Client: The target is a metal ABC transporter ATPase from Paraburkholderia phenazinium: MGIHMQITYVGFAGSAQIESAAAVQFVRLERFGHAIAGCHLAIEALRERPALLARVSAASADAIGGMFGPRLLFDARLDLIARDGDLVPVEHCMHADPNVAVRTAFDKAERQLECGAVGARH

The starting antibody Fv, numbered sequentially along each chain, is: VH: QVQLQESGPGLVKPSETLSLTCAVSGYSISNYLQWGWIRQPPGKGLEWIGSIDLNGSTNYNPSLKSRVTISVDTSKNQFSLKLSSVTAADTAVYYCAGRPLDDEGTVNWGQGTLVTVSS VL: QSVLTQPPSVSAAPGQKVTISCSGSSSNIEFRLVSWYQQLPGTAPKLLIYDNNKRASGIPDRFSGSKSGTSATLGITGLQTGDEADYYCGTVDSNGHDVFGGGTKLEIK

The two are predicted to dock like this:
């Protein structure tokens, strides 16, 4: 059974590089085609707010950004589409490098599928 | 009115350590998120040297390797740069800079001081 | 050899417009916020544009910024002789390092 992926970008125009990286990661899910029909990947660009983080908790270097301005963070959300039609969210991840955010989202999805957290009941 | 002023020797001999202090008036540097230094060789472009943040984490330009030390003294409202083992290539105008916690896209720049490395 | 590439110079007549390009990569401009600085002779750089396209306080609207892919552009319309300066783009890269373009000298002729 084939599976397919849709990608949505929020807050930026997207990138051929991100499309390619997501396609590479998506191959990892093909072996679960008995359980899922595909996935929906949403990637949102968010401006860092390091001043608030610094005041309430120890901020990482990634959260503070550069001297001459904050970084963008990329929130990668992955929803698995079960064969029965249910949408099953994967714990999303945020990172300053969108390729890392995407790879981590697929790491979590694969782990979730291996544990049987998503399955076709029909 | 925030003012940053660099001070230190204007002439440094090769192989010695370049040492500069940034004195700040009109603003408490304990309210900066980051403290940093930029330089500009005469007739050339801007080069970021490095920064230290409020958690004490440093981030230095790899081309300067481990020659850079940035330190902060909030009790004196000052921060400093040391650049070791200087050569003629380190001749530049040196700027200090502070990034306020209320990050509206602003950075407070110093006025700049020329440091010449020469025998 | 700056990480960000700018033309070394541009020129235009008073009242005209000019654009200054800043070319980078996916490790900097594409996925980061870009700033632009004006440096008048003998002075420290002054922030013009931050967050790709927002004007700093006190900067007239004839200065504008934009970003597309791995490139950013500073636009200046209604050129005045006082605009003759060096212009730098800057951003933070994926390693948290601040990077600047090589600078562009604007000549008003």
């Amino acid at each position: 059974m084939g599976i397919h992926m849709q990608i949505t970008y929020v807050g930026f125009a997207g990138s051929a590089q991100i499309e390619s990286a997501a396609a590479v990661q998506f191959v990892r899910l093909e072996r679960f085609g008995h359980a899922i029909a595909g996935c929906h990947l949403a990637i949102e660009a968010l401006r860092e707010r390091p001043a608030l983080l610094a005041r309430v908790s120890a901020a990482s270097a990634d959260a503070i950004g550069g001297m001459f301005g904050p970084r963008l963070l990329f929130d990668a959300r992955l929803d698995l589409i079960a064969r029965d039609g249910d949408l099953v969210p994967v714990e999303h991840c945020m990172h300053a490098d969108p390729n890392v955010a995407v790879r981590t989202a697929f790491d979590k999805a694969e782990r979730q599928l291996e544990c049987g957290a998503v399955g076709a009941r029909h | 009115q925030v003012q940053l002023q660099e001070s230190g020797p204007g002439l440094v001999k090769p192989s010695e350590t370049l040492s500069l202090t940034c004195a700040v008036s009109g603003y408490s540097i304990s309210n900066y998120l980051q403290w940093g230094w930029i330089r500009q060789p005469p007739g050339k472009g801007l080069e970021w040297i490095g920064s230290i943040d409020l958690n004490g984490s440093t981030n230095y330009n790899p081309s300067l390797k481990s020659r850079v030390t940035i330190s902060v003294d909030t009790s004196k409202n000052q921060f400093s740069l040391k650049l070791s083992s200087v050569t003629a290539a380190d001749t530049a105008v040196y700027y200090c800079a502070g990034r306020p916690l209320d990050d509206e896209g602003t950075v407070n720049w110093g006025q700049g001081t020329l440091v010449t490395v020469s025998s | 050899q700056s990480v960000l590439t700018q033309p070394p110079s541009v020129s235009a007549a008073p009242g005209q417009k000019v654009t200054i390009s800043c070319s980078g990569s996916s490790s900097n401009i594409e996925f980061r916020l870009v700033s632009w600085y004006q440096q008048l002779p003998g002075t420290a750089p002054k922030l013009l544009i931050y967050d790709n396209n927002k004007r700093a306080s006190g900067i007239p609207d004839r200065f504008s910024g934009s970003k597309s892919g791995t490139s950013a552009t500073l636009g200046i319309t209604g050129l005045q002789t006082g605009d003759e300066a060096d212009y730098y783009c800057g951003t933070v890269d994926s390693n948290g390092h601040d990077v600047f373009g090589g600078g562009t000298k604007l000549e008003i002729k």

Consultant: All structures and binding changes here are computed predictions, not experimental observations.

Client: What does light S94T do?

Consultant: Light Ser94 has no lasting contact with the target. With threonine, predicted binding is stronger, and this mutant becomes the current lead. Thr94, in CDR-L3, rests against target Ala96 and Asp97, probably helped by its extra methyl group.

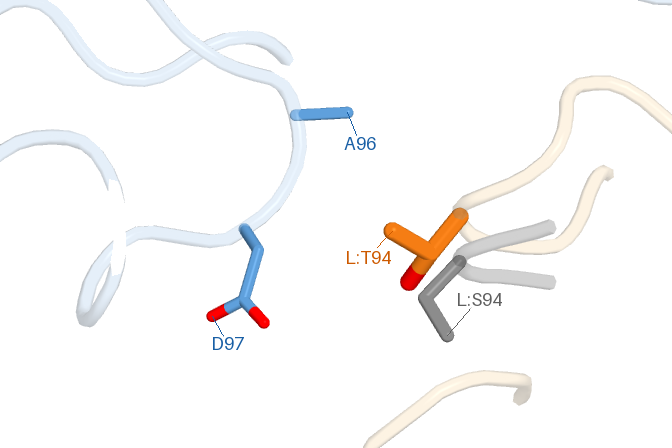
Light S94T, with the old side chain gray, the new one orange, and target Ala96 and Asp97 blue. Only one of the repeated predictions is pictured each time, with dashes for its possible hydrogen bonds; only those that persist from model to model count as bonds in the text.

Client: And heavy Q34N/R99Q?

Consultant: Heavy Gln34 hydrogen-bonds to the target backbone at Gly65 and Met67, and heavy Arg99 at Gly66. The mutant ranks about the same, so the current lead stays. Both replacements touch Met67, and Gln99 bonds to its backbone, perhaps offsetting the lost bonds.

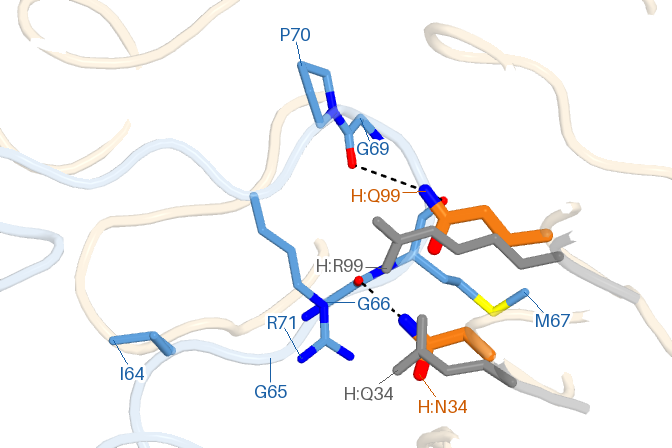
Heavy Q34N/R99Q beside target Gly65, Gly66 and Met67.

Client: What about heavy G36L/light D98S?

Consultant: Heavy Gly36 grazes target Met67, while light Asp98 lies along Gly66 to Phe68 and bonds to the Met67 and Phe68 backbone. Predicted binding is weaker. Neither replacement holds a contact, and the antibody shifts. Serine may be too short, though leucine's bulk could also be responsible.

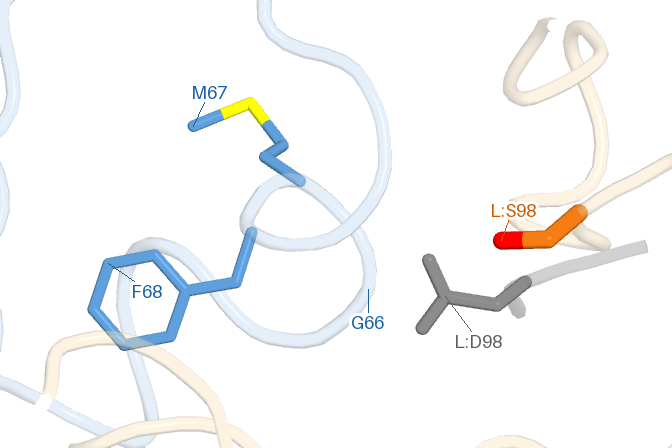
Light D98S with target Gly66, Met67 and Phe68.

Client: How does heavy S51D fare?

Consultant: Ser51, in CDR-H2, sits against target Met67. This mutant ranks far worse. Aspartate keeps that contact, but heavy Gln34 loses its bond to the Met67 backbone. Placing a charge beside a hydrophobic side chain is probably costly.

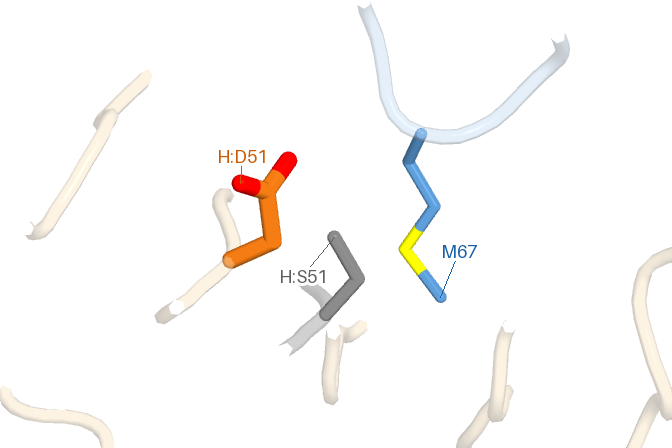
Heavy S51D next to target Met67.

Client: What happens with heavy G36T/light R32E?

Consultant: Heavy Gly36 skims target Met67, and light Arg32 hydrogen-bonds to the backbone of target Leu72 and Ala96. Predicted binding is far weaker, and no reliable complex emerges. Glutamate's side chain cannot donate hydrogen bonds as arginine's does, which may matter, but the two mutations' effects cannot be separated.

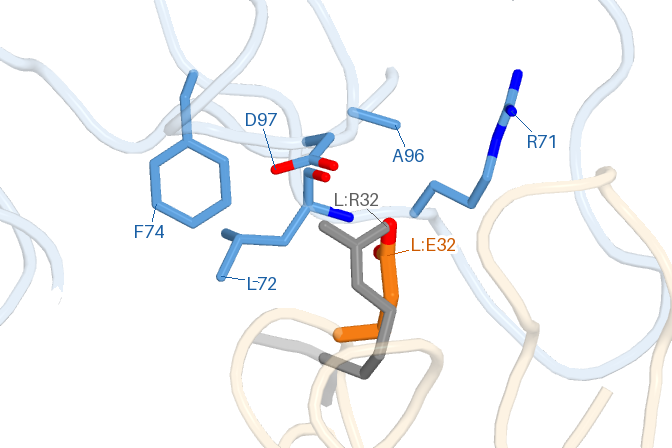
Light R32E laid onto the current lead's pose, near target Leu72 and Ala96.

Client: And light E30A?

Consultant: Glu30, in CDR-L1, only brushes target Ser15. The alanine mutant ranks far worse. Ala30 makes no stable contact, and elsewhere heavy Gln34's bond to target Met67 and light Thr94's contact with target Ala96 disappear. The faint local contact doesn't explain so large a drop.

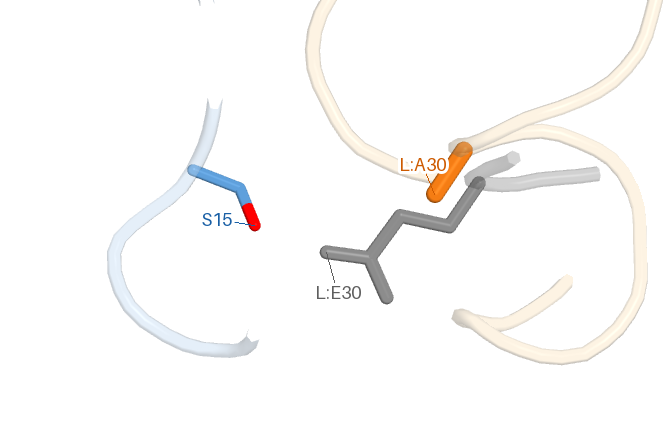
Light E30A beside target Ser15.

Client: What does heavy G98I do?

Consultant: Gly98, in CDR-H3, hardly reaches target Met67. Isoleucine makes predicted binding weaker. Its contact with Met67 is just as marginal, and heavy Gln34's bond to that residue goes, so the added bulk may disturb its neighbours.

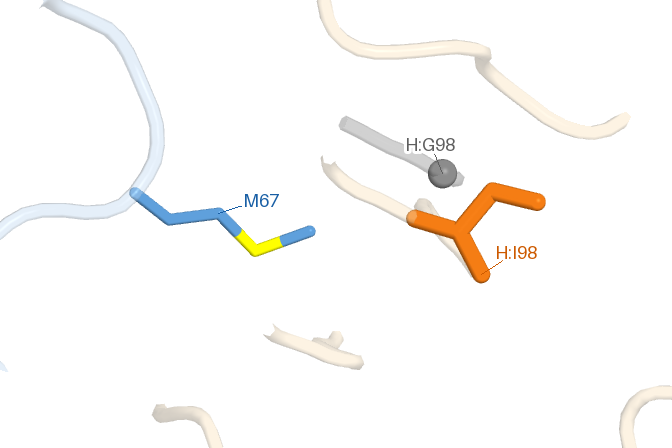
Heavy G98I with target Met67.

Client: How about light S35I?

Consultant: Ser35, in CDR-L1, just grazes target Phe68. The mutant ranks far worse. Isoleucine does pack against the ring, while light Thr94 loses target Ala96. Crowding by the branched side chain is possible, but the contacts leave the size of the penalty unexplained.

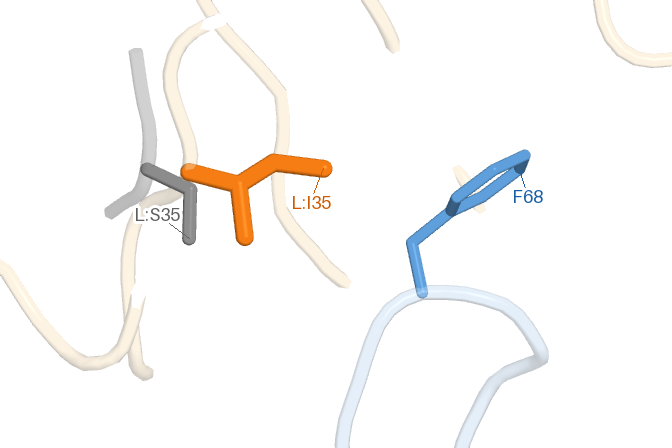
Light S35I beside target Phe68.

Client: And heavy L33F?

Consultant: Leu33, in CDR-H1, leans on target Pro50. Predicted binding is weaker with phenylalanine. The ring still meets Pro50, but adjacent heavy Gln34 lets go of target Met67, suggesting that the larger residue displaces its neighbour.

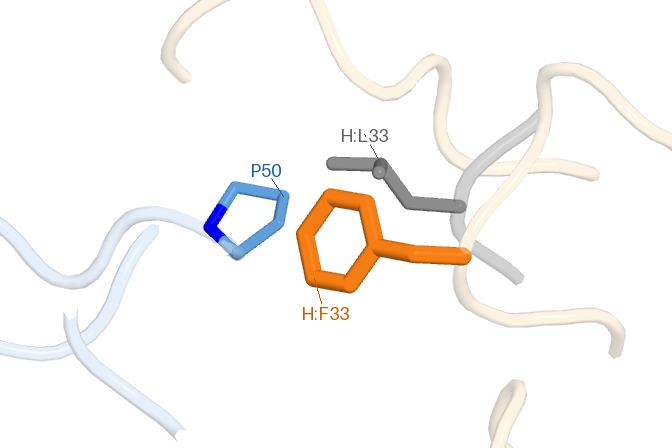
Heavy L33F next to target Pro50.

Client: What comes of light E30D/G96P?

Consultant: Light Glu30 brushes target Ser15, and light Gly96 skims target Gly66 and Arg71. The pair ranks worse. Asp30 holds no contact; Pro96 reaches target Asp62, but light Arg32 loses its bond to target Leu72. Either the shorter acid or a stiffened CDR-L3 could be the cause.

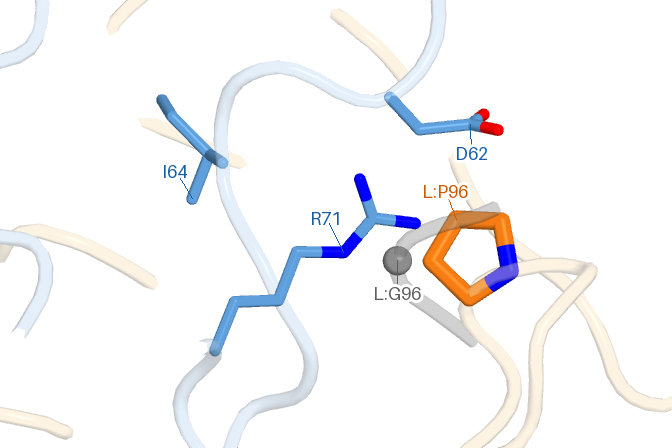
Light G96P with target Asp62, Ile64 and Arg71.

Client: And light F31K/G96E?

Consultant: Light Phe31 nestles among target Ser15, Ile18, Phe74 and Pro98, while light Gly96 scarcely meets Gly66 and Arg71. Predicted binding is far weaker, with no dependable placement of the antibody. Lysine probably suits that largely hydrophobic patch poorly, although the glutamate may contribute.

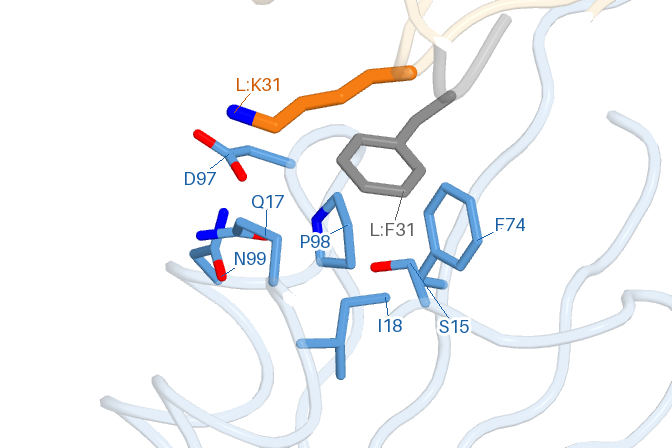
Light F31K laid onto the current lead's pose, among target Ser15, Ile18, Phe74 and Pro98.

Client: What about heavy D53S/light R32Q?

Consultant: Heavy Asp53 grazes target Ile64; light Arg32 bonds to the backbone of target Leu72 and Ala96. This mutant ranks better and becomes the current lead, retaining light S94T. Ser53 still only grazes Ile64, while Gln32 keeps the backbone bonds and packs against target Arg71 and Leu72. A neutral donor may sit more comfortably near positively charged Arg71, but neither mutation can be credited alone.

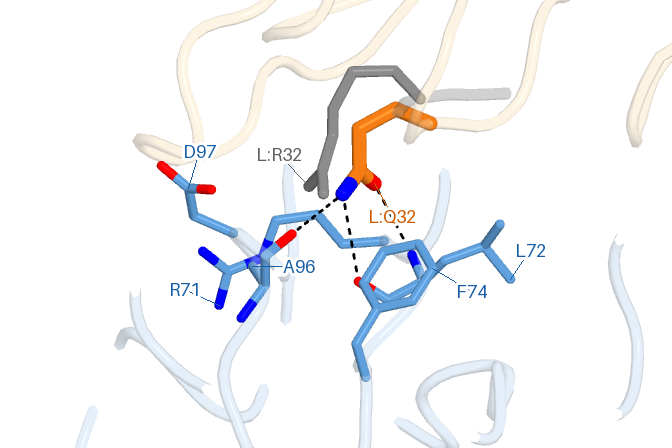
Light R32Q with target Arg71, Leu72 and Ala96.

Client: How does light E30Q fare?

Consultant: In the current lead, light Glu30 now hydrogen-bonds to target Ser15. Glutamine gives stronger predicted binding and is carried forward. It bonds to target Gln17 instead. Given the alanine and aspartate mutants, this position seems to favor a long polar side chain, and an amide can both donate and accept hydrogen bonds.

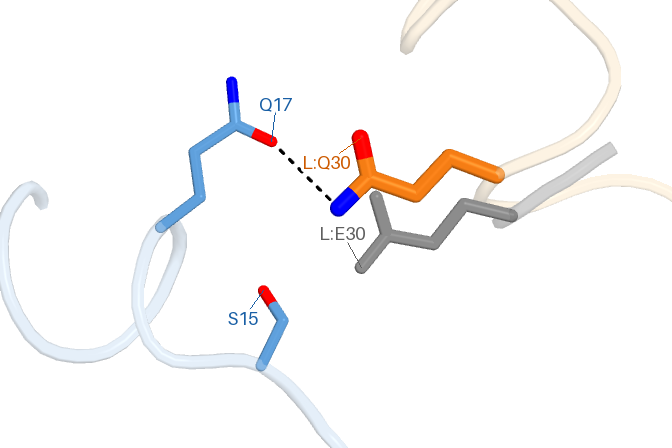
Light E30Q beside target Ser15 and Gln17.

Client: What does light Q32F do?

Consultant: Light Gln32 rests on target Leu72 and bonds to the backbone there and at Ala96. The mutant ranks far worse, and its complex cannot be modelled reliably. Phenylalanine is bulky and has no side-chain donor, so it probably cannot fill glutamine's role.

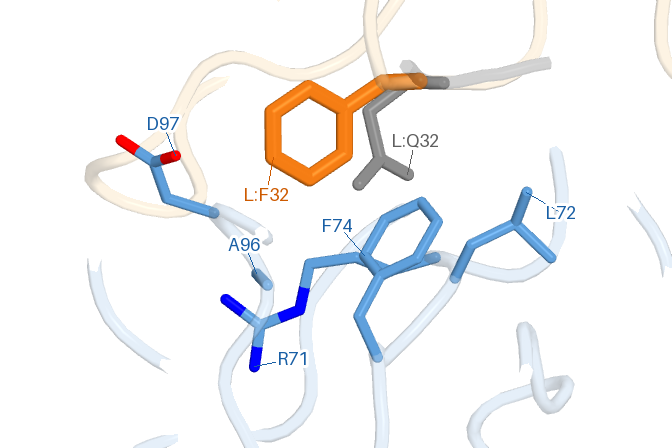
Light Q32F laid onto the current lead's pose, near target Leu72 and Ala96.

Client: And light D98M?

Consultant: Asp98, in CDR-L3, lies along target Gly66 to Phe68, bonding to the Met67 and Phe68 backbone. Predicted binding is weaker. Methionine touches only Phe68 and the antibody shifts, suggesting that hydrophobic contact cannot replace those hydrogen bonds.

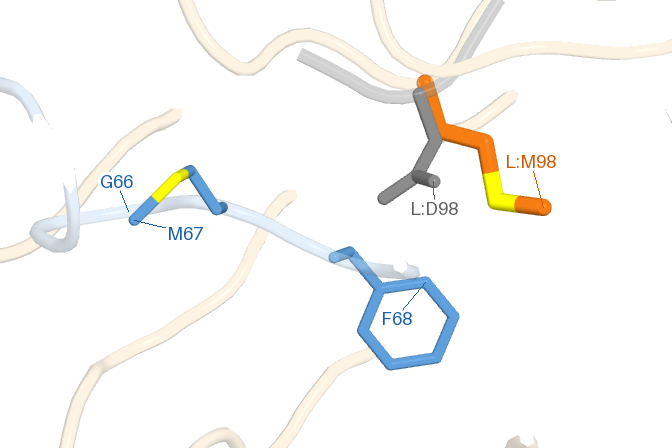
Light D98M with target Gly66, Met67 and Phe68.

Client: How about light D98H?

Consultant: This replaces the same aspartate, with its hold on the target's Met67 and Phe68 backbone. Histidine ranks worse than the current lead. It touches both residues but bonds only to Met67. A carboxylate probably accepts bonds from consecutive backbone NH groups better than histidine, methionine or serine can.

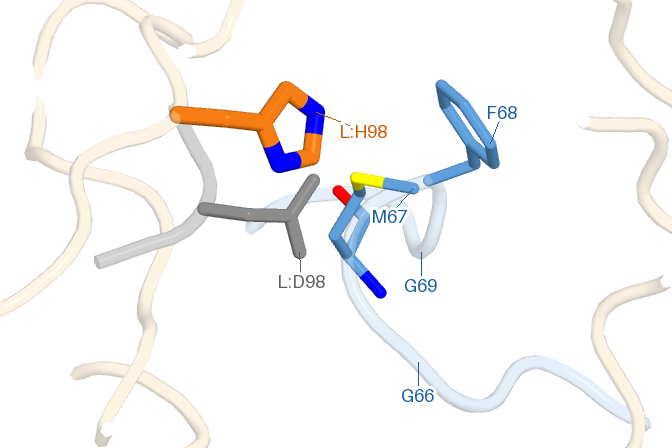
Light D98H beside target Gly66, Met67, Phe68 and Gly69.

Client: What happens with light N95Y?

Consultant: Asn95, in CDR-L3, makes only glancing contact with target Arg71. Predicted binding is essentially unchanged, so the current lead stays. Tyrosine is just as peripheral, which may be why its ring adds nothing.

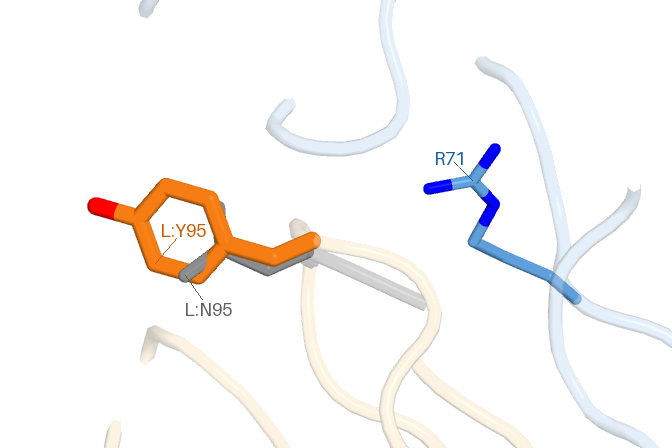
Light N95Y next to target Arg71.

Client: Which design is best overall?

Consultant: The one with heavy D53S and light E30Q/R32Q/S94T, which ranks far better than the start and has a confidently predicted interface: VH: QVQLQESGPGLVKPSETLSLTCAVSGYSISNYLQWGWIRQPPGKGLEWIGSISLNGSTNYNPSLKSRVTISVDTSKNQFSLKLSSVTAADTAVYYCAGRPLDDEGTVNWGQGTLVTVSS VL: QSVLTQPPSVSAAPGQKVTISCSGSSSNIQFQLVSWYQQLPGTAPKLLIYDNNKRASGIPDRFSGSKSGTSATLGITGLQTGDEADYYCGTVDTNGHDVFGGGTKLEIK

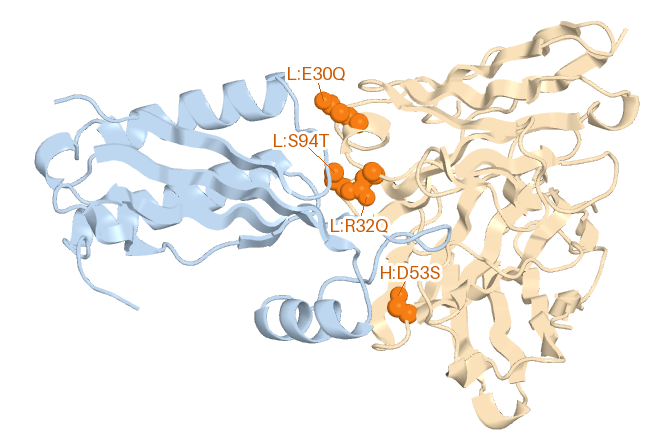
The final complex, with the target pale blue, the binder pale orange and the side chains that differ from the start as orange spheres.

Client: So what does this target want from a binder?

Consultant: The predictions favor hydrogen bonds to its loop backbone, with hydrophobic packing around the side chains. Along target Ile64 to Phe68, that means an acceptor at light Asp98 and polar partners at heavy Gln34 and Arg99, where asparagine and glutamine are tolerated together. Heavy Ile38, Val107 and Trp109 and light Phe100 surround target Phe68, and heavy Leu33 covers target Pro50.

They also favor a hydrophobic ring at light 31 against target Ile18, Phe74 and Pro98, a donor such as glutamine at light 32 for the Leu72 and Ala96 backbone, glutamine at light 30 for target Gln17, and threonine at light 94 against target Ala96 and Asp97.

They disfavor an acid at heavy 51, added bulk at heavy 33, heavy 98 or light 35, a short side chain at light 30, and giving up the bonds that light 32 and 98 make to the target backbone.